Client: How can a helical minibinder cover an exposed hydrophobic patch on β-strands while also suiting the charged side chains around it? My target is the co-chaperonin GroES from Acholeplasmataceae.

Target: MIKPLKNNVILEIKKEETKTESGIILTTESKTKSQFGCVLEVGPEVTSLSKGDEVVYKNYSGTTVEIKGVEYMIIKEEDILAIVK

Starting binder, 68 residues: SSPEEERERRAIIRALFALAQSEEFDPENFGKDPEMAREMFNIFVDAGVEEETAQAIVDAFMKKAASQ

Computed backbone of the complex, before any changes:
Amino acid sequence: MIKPLKNNVILEIKKEETKTESGIILTTESKTKSQFGCVLEVGPEVTSLSKGDEVVYKNYSGTTVEIKGVEYMIIKEEDILAIVK
Amino acid sequence: SSPEEERERRAIIRALFALAQSEEFDPENFGKDPEMAREMFNIFVDAGVEEETAQAIVDAFMKKAASQ
């Protein structure tokens, strides 16, 4: 029943200098604001993103895991809000 | 970064991608099925992640699911 088609994206959430969690984004606005990530891999159904793109994703979307100090995220293309150009 | 760290990073990315493509991947239900934990472990090891690291990753997912 489940379709084999996947539009998942793998992101890396990089830590900025001086332990800033989400890079340059200011934290003075809202605790529910979107976060930034760098695209590491895109699924075969992904059409609007490429490896290396910096993106803004919706908070609490996808699944995150921290592995040896690096935070990764598995998220659907539809939950990515914008590409930072 | 060392070549060993880069190789493991690539293996982690490959494993995460394979996990994301699995029809059994359900992040909200990881902690409810011990077979899912075993399959996730195998995905990471098969991608080239060291077993100790793969187990730590699986434990992290299971701990997250248990906190729901």

Consultant: The binder's first helix lays Ile12, Ile13, Leu16 and Phe17 across target Ile10, Leu40, Ile67 and Tyr72. Its third helix adds Ile57 against target Ile67 and Phe61 against Val65. Target Lys6 and Lys68 flank this patch. All structures and binding outcomes here are computational estimates, and none has been measured.

Client: Is R9L beneficial, detrimental or neutral?

Consultant: Strongly detrimental, by prediction. Binder Arg9, in the first helix, forms a salt bridge with target Glu12. Leucine cannot pair with a carboxylate, which may explain the loss, but the variant has no reliable pose to inspect. The starting design remains the baseline.

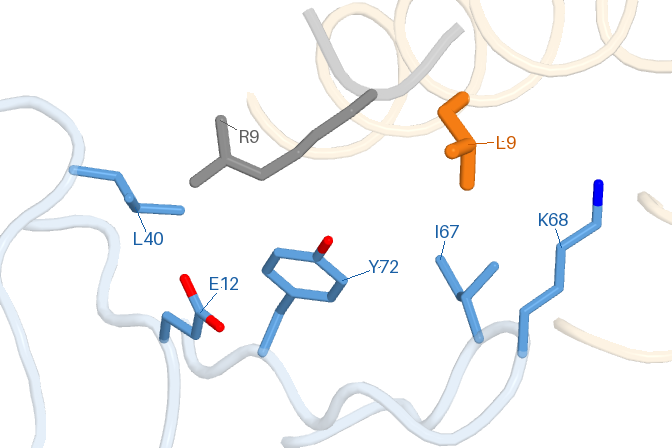
R9L near target Glu12, Leu40 and Tyr72, with the old side chain gray, the new one orange and target residues blue. Dashes in these pictures mark polar contacts in a single prediction; only those that persist from model to model count as bonds in the text.

Client: Does Q21Y reduce affinity for the target?

Consultant: Yes, it reduces predicted affinity. Binder Gln21, at the end of the first helix, rests against target Lys6. With tyrosine, the binder's placement becomes uncertain, so a poor fit for the ring is only a guess. Glutamine stays.

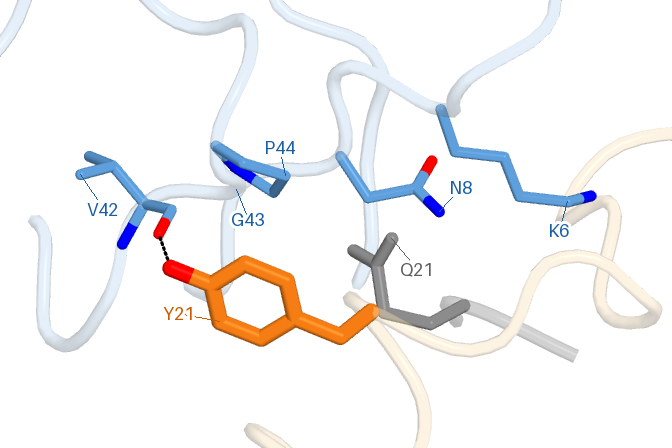
Q21Y near target Lys6, Asn8 and Pro44.

Client: Is the F30I+T53D variant a stronger binder than the baseline?

Consultant: No, it is predicted to be about equivalent. In the binder's third helix, Asp53 forms a salt bridge with target Lys68, which threonine simply leans on. Loop position 30 makes no steady contact either way, and binder Ile13 gains target Tyr72. The new contacts bring no net benefit, and neither mutation is kept.

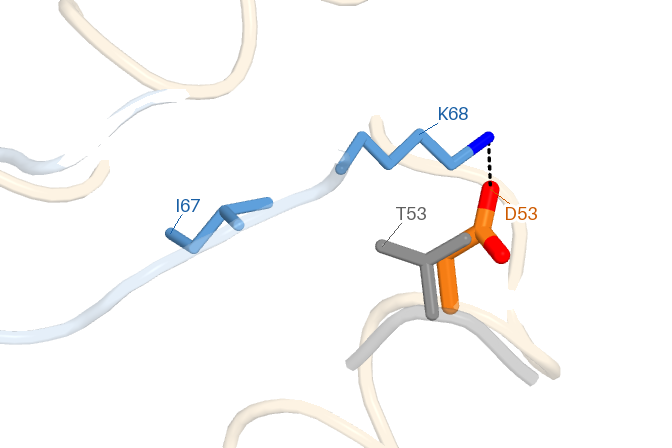
T53D beside target Ile67 and Lys68.

Client: What verdict would you give I57M?

Consultant: Favourable; modelled binding goes up. Both side chains reach from the third helix to target Ile67, but flexible, unbranched methionine may fit it better. Binder Lys64 also settles against target Thr64, while binder Thr53 loses its packing with target Lys68. Met57 joins the baseline.

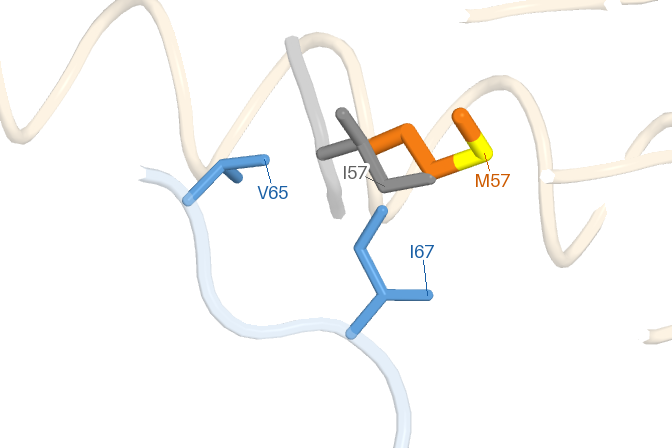
I57M beside target Val65 and Ile67.

Client: What does A56E do to affinity?

Consultant: It raises computed affinity. Binder Ala56, in the third helix, has no steady partner, whereas glutamate lies along target Lys68 and forms a salt bridge with it. Its length and charge probably both help. Elsewhere, binder Arg9 gains a hydrogen bond to target Tyr72, binder Thr53 trades a hydrogen bond to Lys68 for packing, and binder Phe25 leaves target Ile74. Glu56 is carried forward.

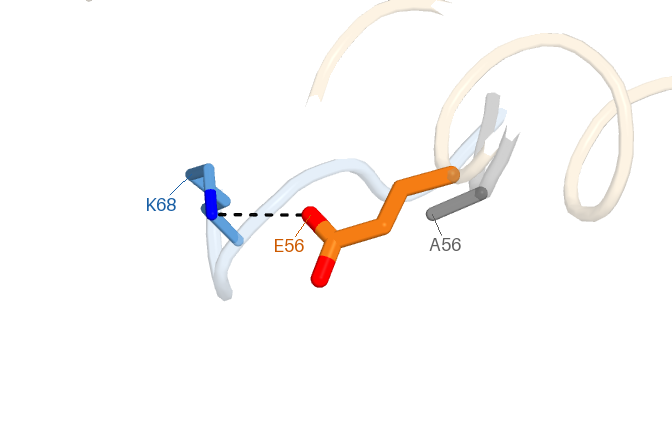
A56E beside target Lys68.

Client: Does F25P reduce affinity?

Consultant: Yes, affinity seems to decrease in the prediction. Phe25, in a binder loop, only grazes target Lys6, and proline holds no steady contact. Binder Arg9 and Phe61 also lose their respective links to target Tyr72 and Ile74. Proline's restricted backbone may reshape the loop, and the mutation is dropped.

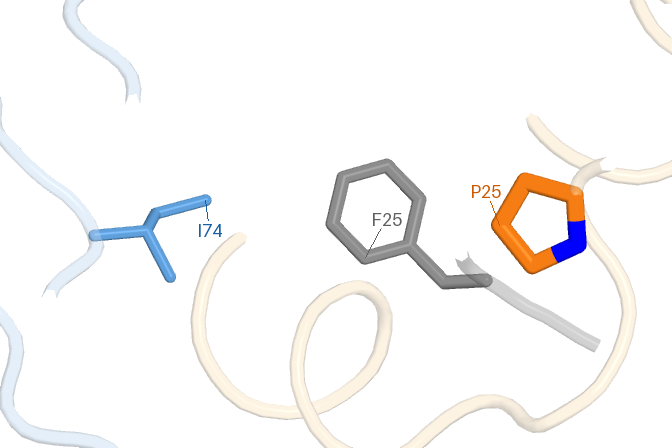
F25P near target Ile74.

Client: Which label fits P27L: beneficial, detrimental or neutral?

Consultant: Neutral, as modelled. Binder Pro27 brushes target Thr63 from the same loop, while leucine reaches target Ile74. Binder Ala20 gains a backbone hydrogen bond to target Lys6, but binder Arg9 loses its bond to target Tyr72. These changes may cancel, and proline stays.

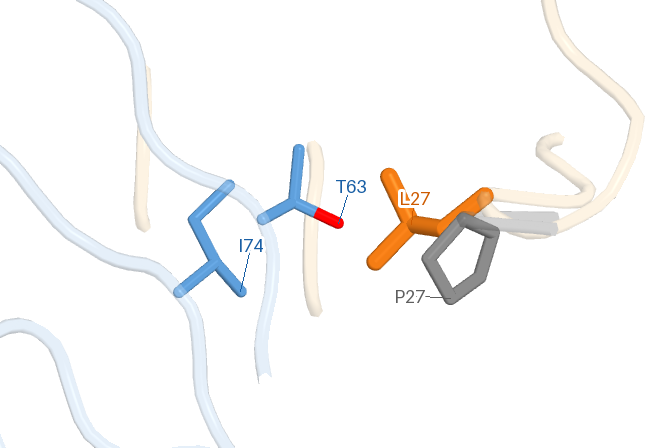
P27L near target Thr63 and Ile74.

Client: Does I13M weaken binding?

Consultant: Yes, predicted binding falls sharply. Either residue touches target Leu40 from the first helix, and binder Arg9 loses its bond to target Tyr72. That hardly explains so large a drop, though the position may prefer a compact, β-branched side chain. The baseline is unchanged.

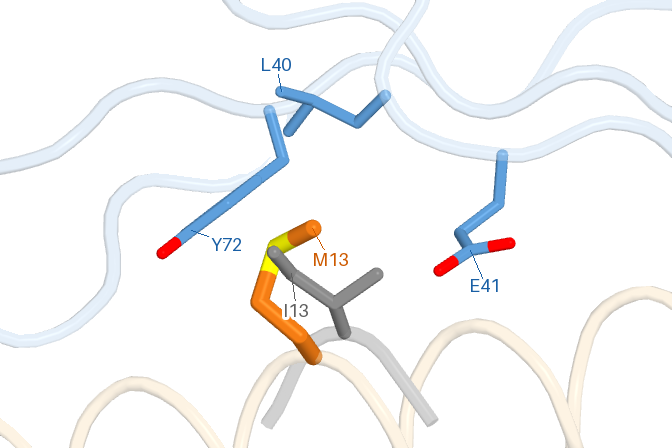
I13M near target Leu40, Glu41 and Tyr72.

Client: Is the L16F variant stronger than the baseline?

Consultant: No, it is expected to be far weaker. Binder Leu16 sits in the first helix among target Ile10, Ile67 and Tyr72, and phenylalanine leaves no dependable pose. The ring is hydrophobic too, but may be the wrong size or shape for that space. Leucine stays.

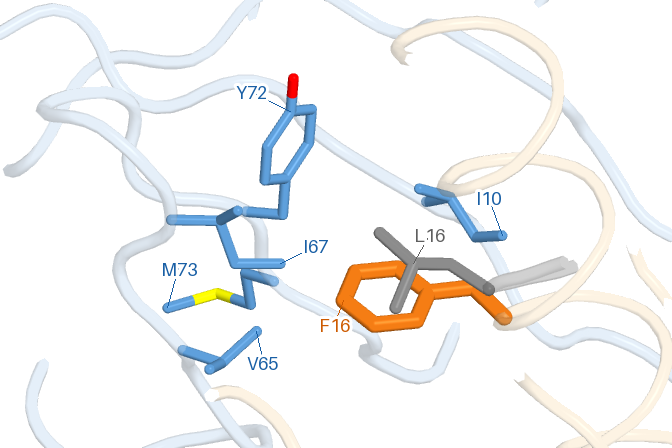
L16F among target Ile10, Val65, Ile67 and Tyr72.

Client: What is your verdict on P27L+M57I?

Consultant: Unfavourable; computed binding goes far down. Binder Leu27 skims target Ile74 in place of Thr63, and Ile57 still meets target Ile67. However, binder Leu16 loses target Ile10 and Ile67. Since P27L alone is neutral on this baseline, losing methionine is the likelier cause. Neither mutation is kept.

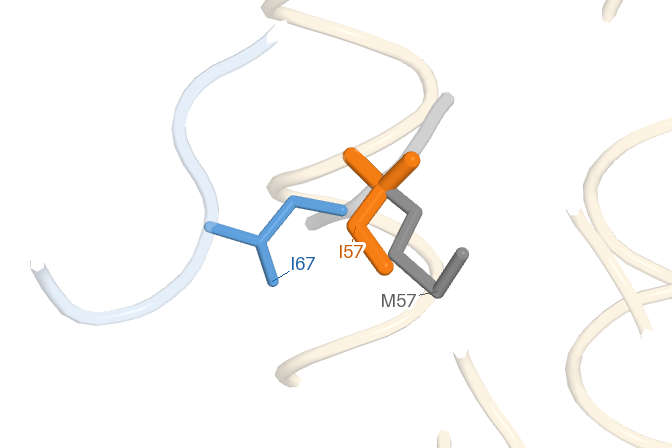
M57I beside target Ile67.

Client: What does S22Y+F30V do to affinity?

Consultant: It lowers predicted affinity. In the binder's loop, Ser22 makes a backbone hydrogen bond to target Lys6, which tyrosine only brushes. Valine loses Phe30's faint touch on target Thr63, and binder Phe61 leaves target Ile74. The loop may shift, but neither mutation can be singled out, and both are dropped.

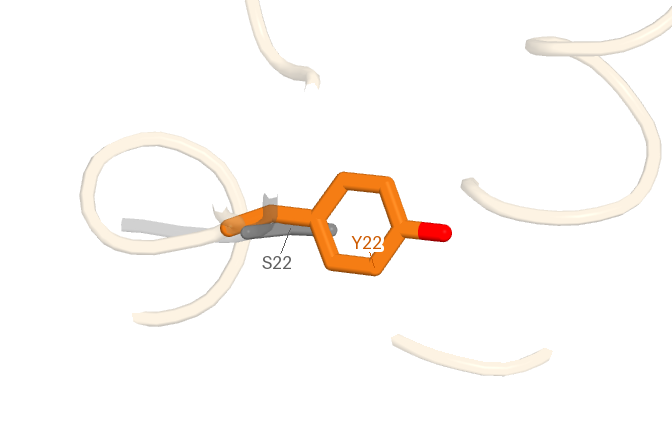
S22Y, with no target residue close enough to be drawn.

Client: Does I13V+S22E reduce affinity?

Consultant: No, modelled affinity seems to increase. Binder Val13 retains target Leu40, and Glu22 retains the backbone hydrogen bond to target Lys6. Although binder Arg9 loses its bond to target Tyr72, the loop gains contacts: Phe25 meets target Ile74, Pro27 meets target Asn8, and Asp26 forms a salt bridge with target Lys76. A better seated loop may explain the gain, but the credit belongs to the pair. Both enter the baseline.

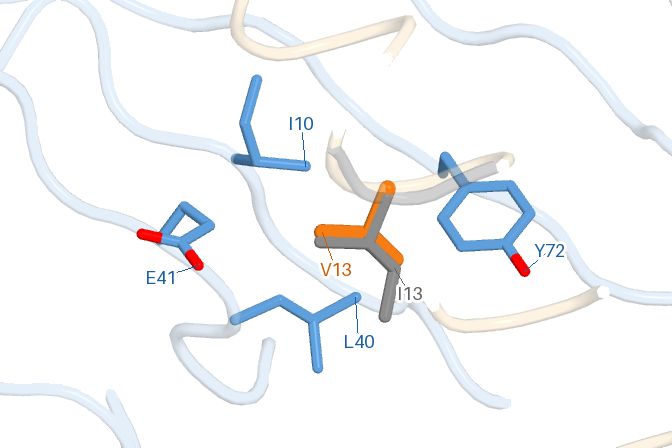
I13V near target Ile10, Leu40, Glu41 and Tyr72.

Client: Would you call Q21D+T53Y beneficial, detrimental or neutral?

Consultant: Highly detrimental in the prediction. Binder Gln21 lightly touches target Lys6, Gly43 and Pro44, while Thr53 rests on target Lys68. The variant cannot be placed with confidence, so its contacts cannot show which mutation is responsible. The baseline stands.

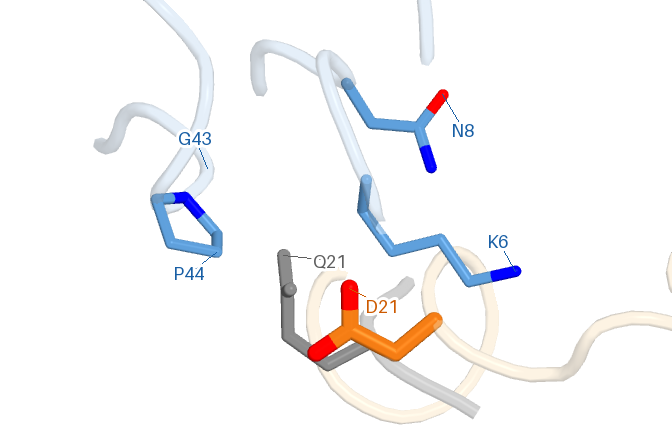
Q21D near target Lys6, Asn8, Gly43 and Pro44.

Client: Does M57I alone reduce affinity?

Consultant: Yes, it greatly reduces predicted affinity. Isoleucine still touches target Ile67, but binder Leu16 loses that residue, and binder Phe25 loses target Lys6 and Ile74. New polar links from binder Glu8 and Thr53 to target Lys68 do not compensate. Methionine stays; it may let the rest of the interface seat properly.

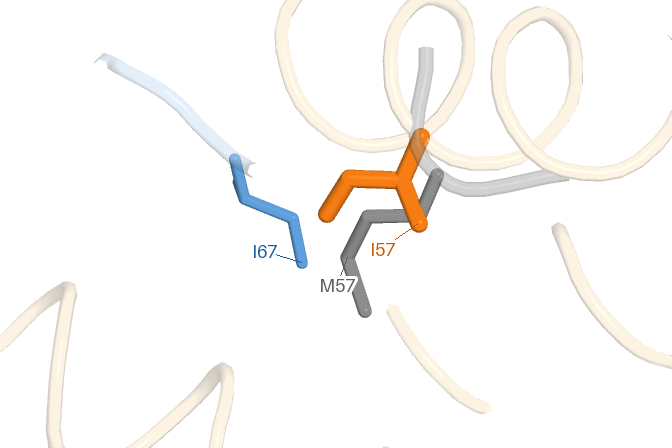
M57I next to target Ile67.

Client: Does the L16H variant bind more strongly than the baseline?

Consultant: No, far more weakly, as computed. Binder Leu16's contacts with target Ile10, Ile67 and Tyr72 give way to an uncertain pose. Burying polar histidine is probably costly, and since phenylalanine also fares badly, a flat ring may not fit. Leucine is retained.

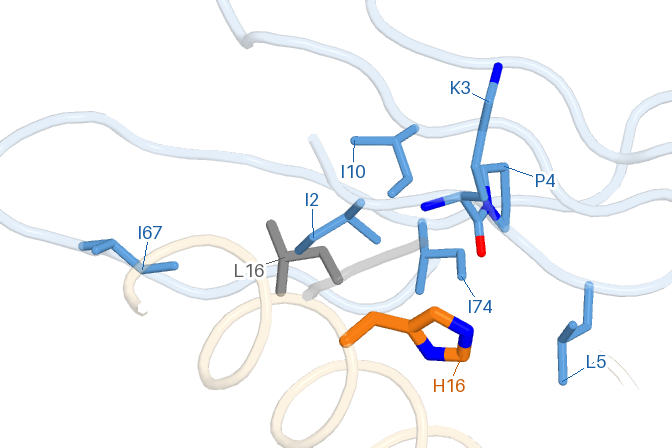
L16H near target Ile10, Ile67 and Ile74.

Client: What verdict does Q21D get by itself?

Consultant: Unfavourable; expected binding drops steeply. Aspartate presses on target Lys6, which glutamine only grazes, yet forms no salt bridge. The first helix appears to slip: binder Val13 moves from target Leu40 to Ile10, Leu16 moves from target Ile67 to Ile74, and Ala20 loses its backbone hydrogen bond to target Asn8. A nearby opposite charge is no guarantee of a gain, and glutamine stays.

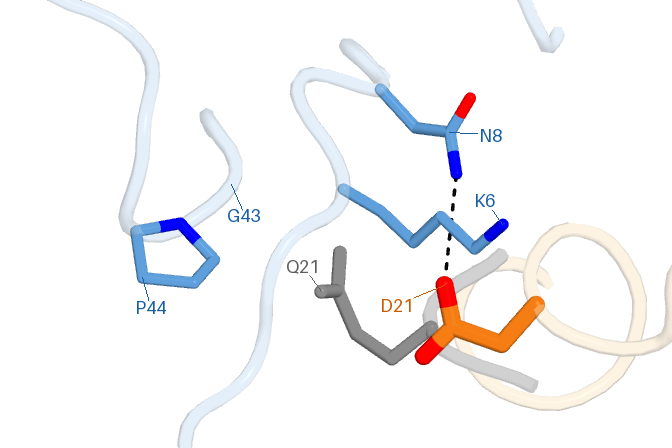
Q21D beside target Lys6, Asn8, Gly43 and Pro44.

Client: What does Q21Y+A60N do to affinity?

Consultant: It lowers predicted affinity greatly. Binder Gln21 skims the target near Lys6, and Ala60, in the third helix, sits against target Val65. The variant has no trustworthy pose. Q21Y alone is harmful in the starting design, and polar asparagine may suit valine poorly, but its share is unknown. Neither is kept.

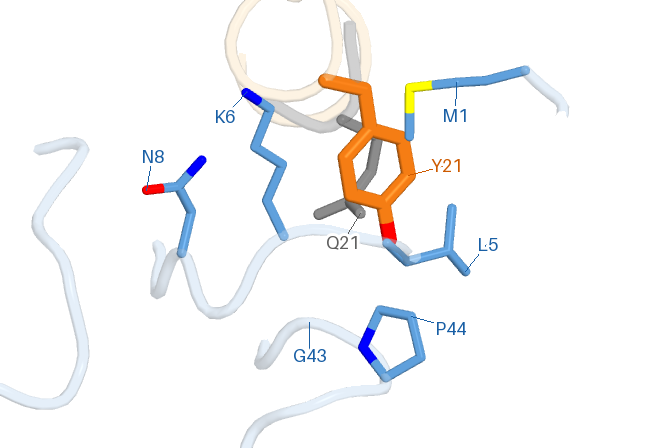
Q21Y near target Lys6, Asn8, Gly43 and Pro44.

Client: Which design is best overall?

Consultant: The one carrying I13V+S22E+A56E+M57 in place of Ile57, that is, I13V+S22E+A56E+I57M. It is predicted to bind far better than the start, with moderate confidence in its interface.

Final binder: SSPEEERERRAIVRALFALAQEEEFDPENFGKDPEMAREMFNIFVDAGVEEETAQEMVDAFMKKAASQ

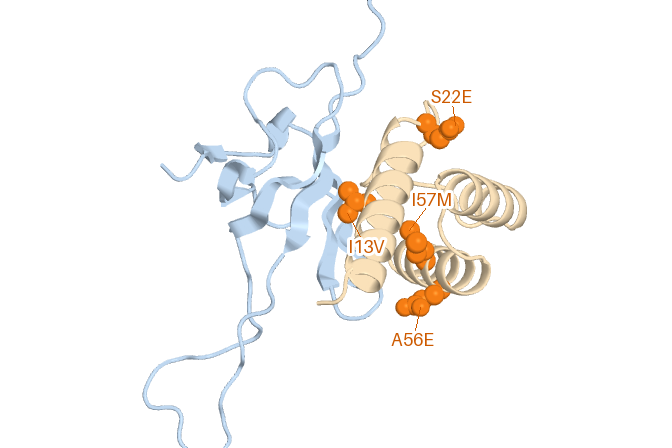
The final complex, with the target pale blue, the binder pale orange and the side chains of I13V+S22E+A56E+I57M as orange spheres.

Client: What does this target want from a binder?

Consultant: The predictions favour a closely fitted hydrophobic core. Binder Ile12, Leu16 and Phe17 cover target Ile10, Ile67 and Tyr72, a β-branched residue at 13 meets target Leu40, and flexible Met57 meets Ile67. Binder Ala60 and Phe61 cover target Val65, though Ile12, Phe17 and Phe61 are never varied.

Around that core, they favour acidic side chains that reach target lysines, most clearly binder Glu56 with Lys68. The final loop also pairs Glu23 with target Lys3 and Asp26 with target Lys76, while its backbone holds Lys6.

In the binder, they favour keeping Arg9 and Gln21, and avoiding rings at 16, methionine at 13, proline at 25 and isoleucine at 57. Shape appears to matter as much as hydrophobicity: the same change from isoleucine to methionine raises predicted binding at 57 and sharply lowers it at 13.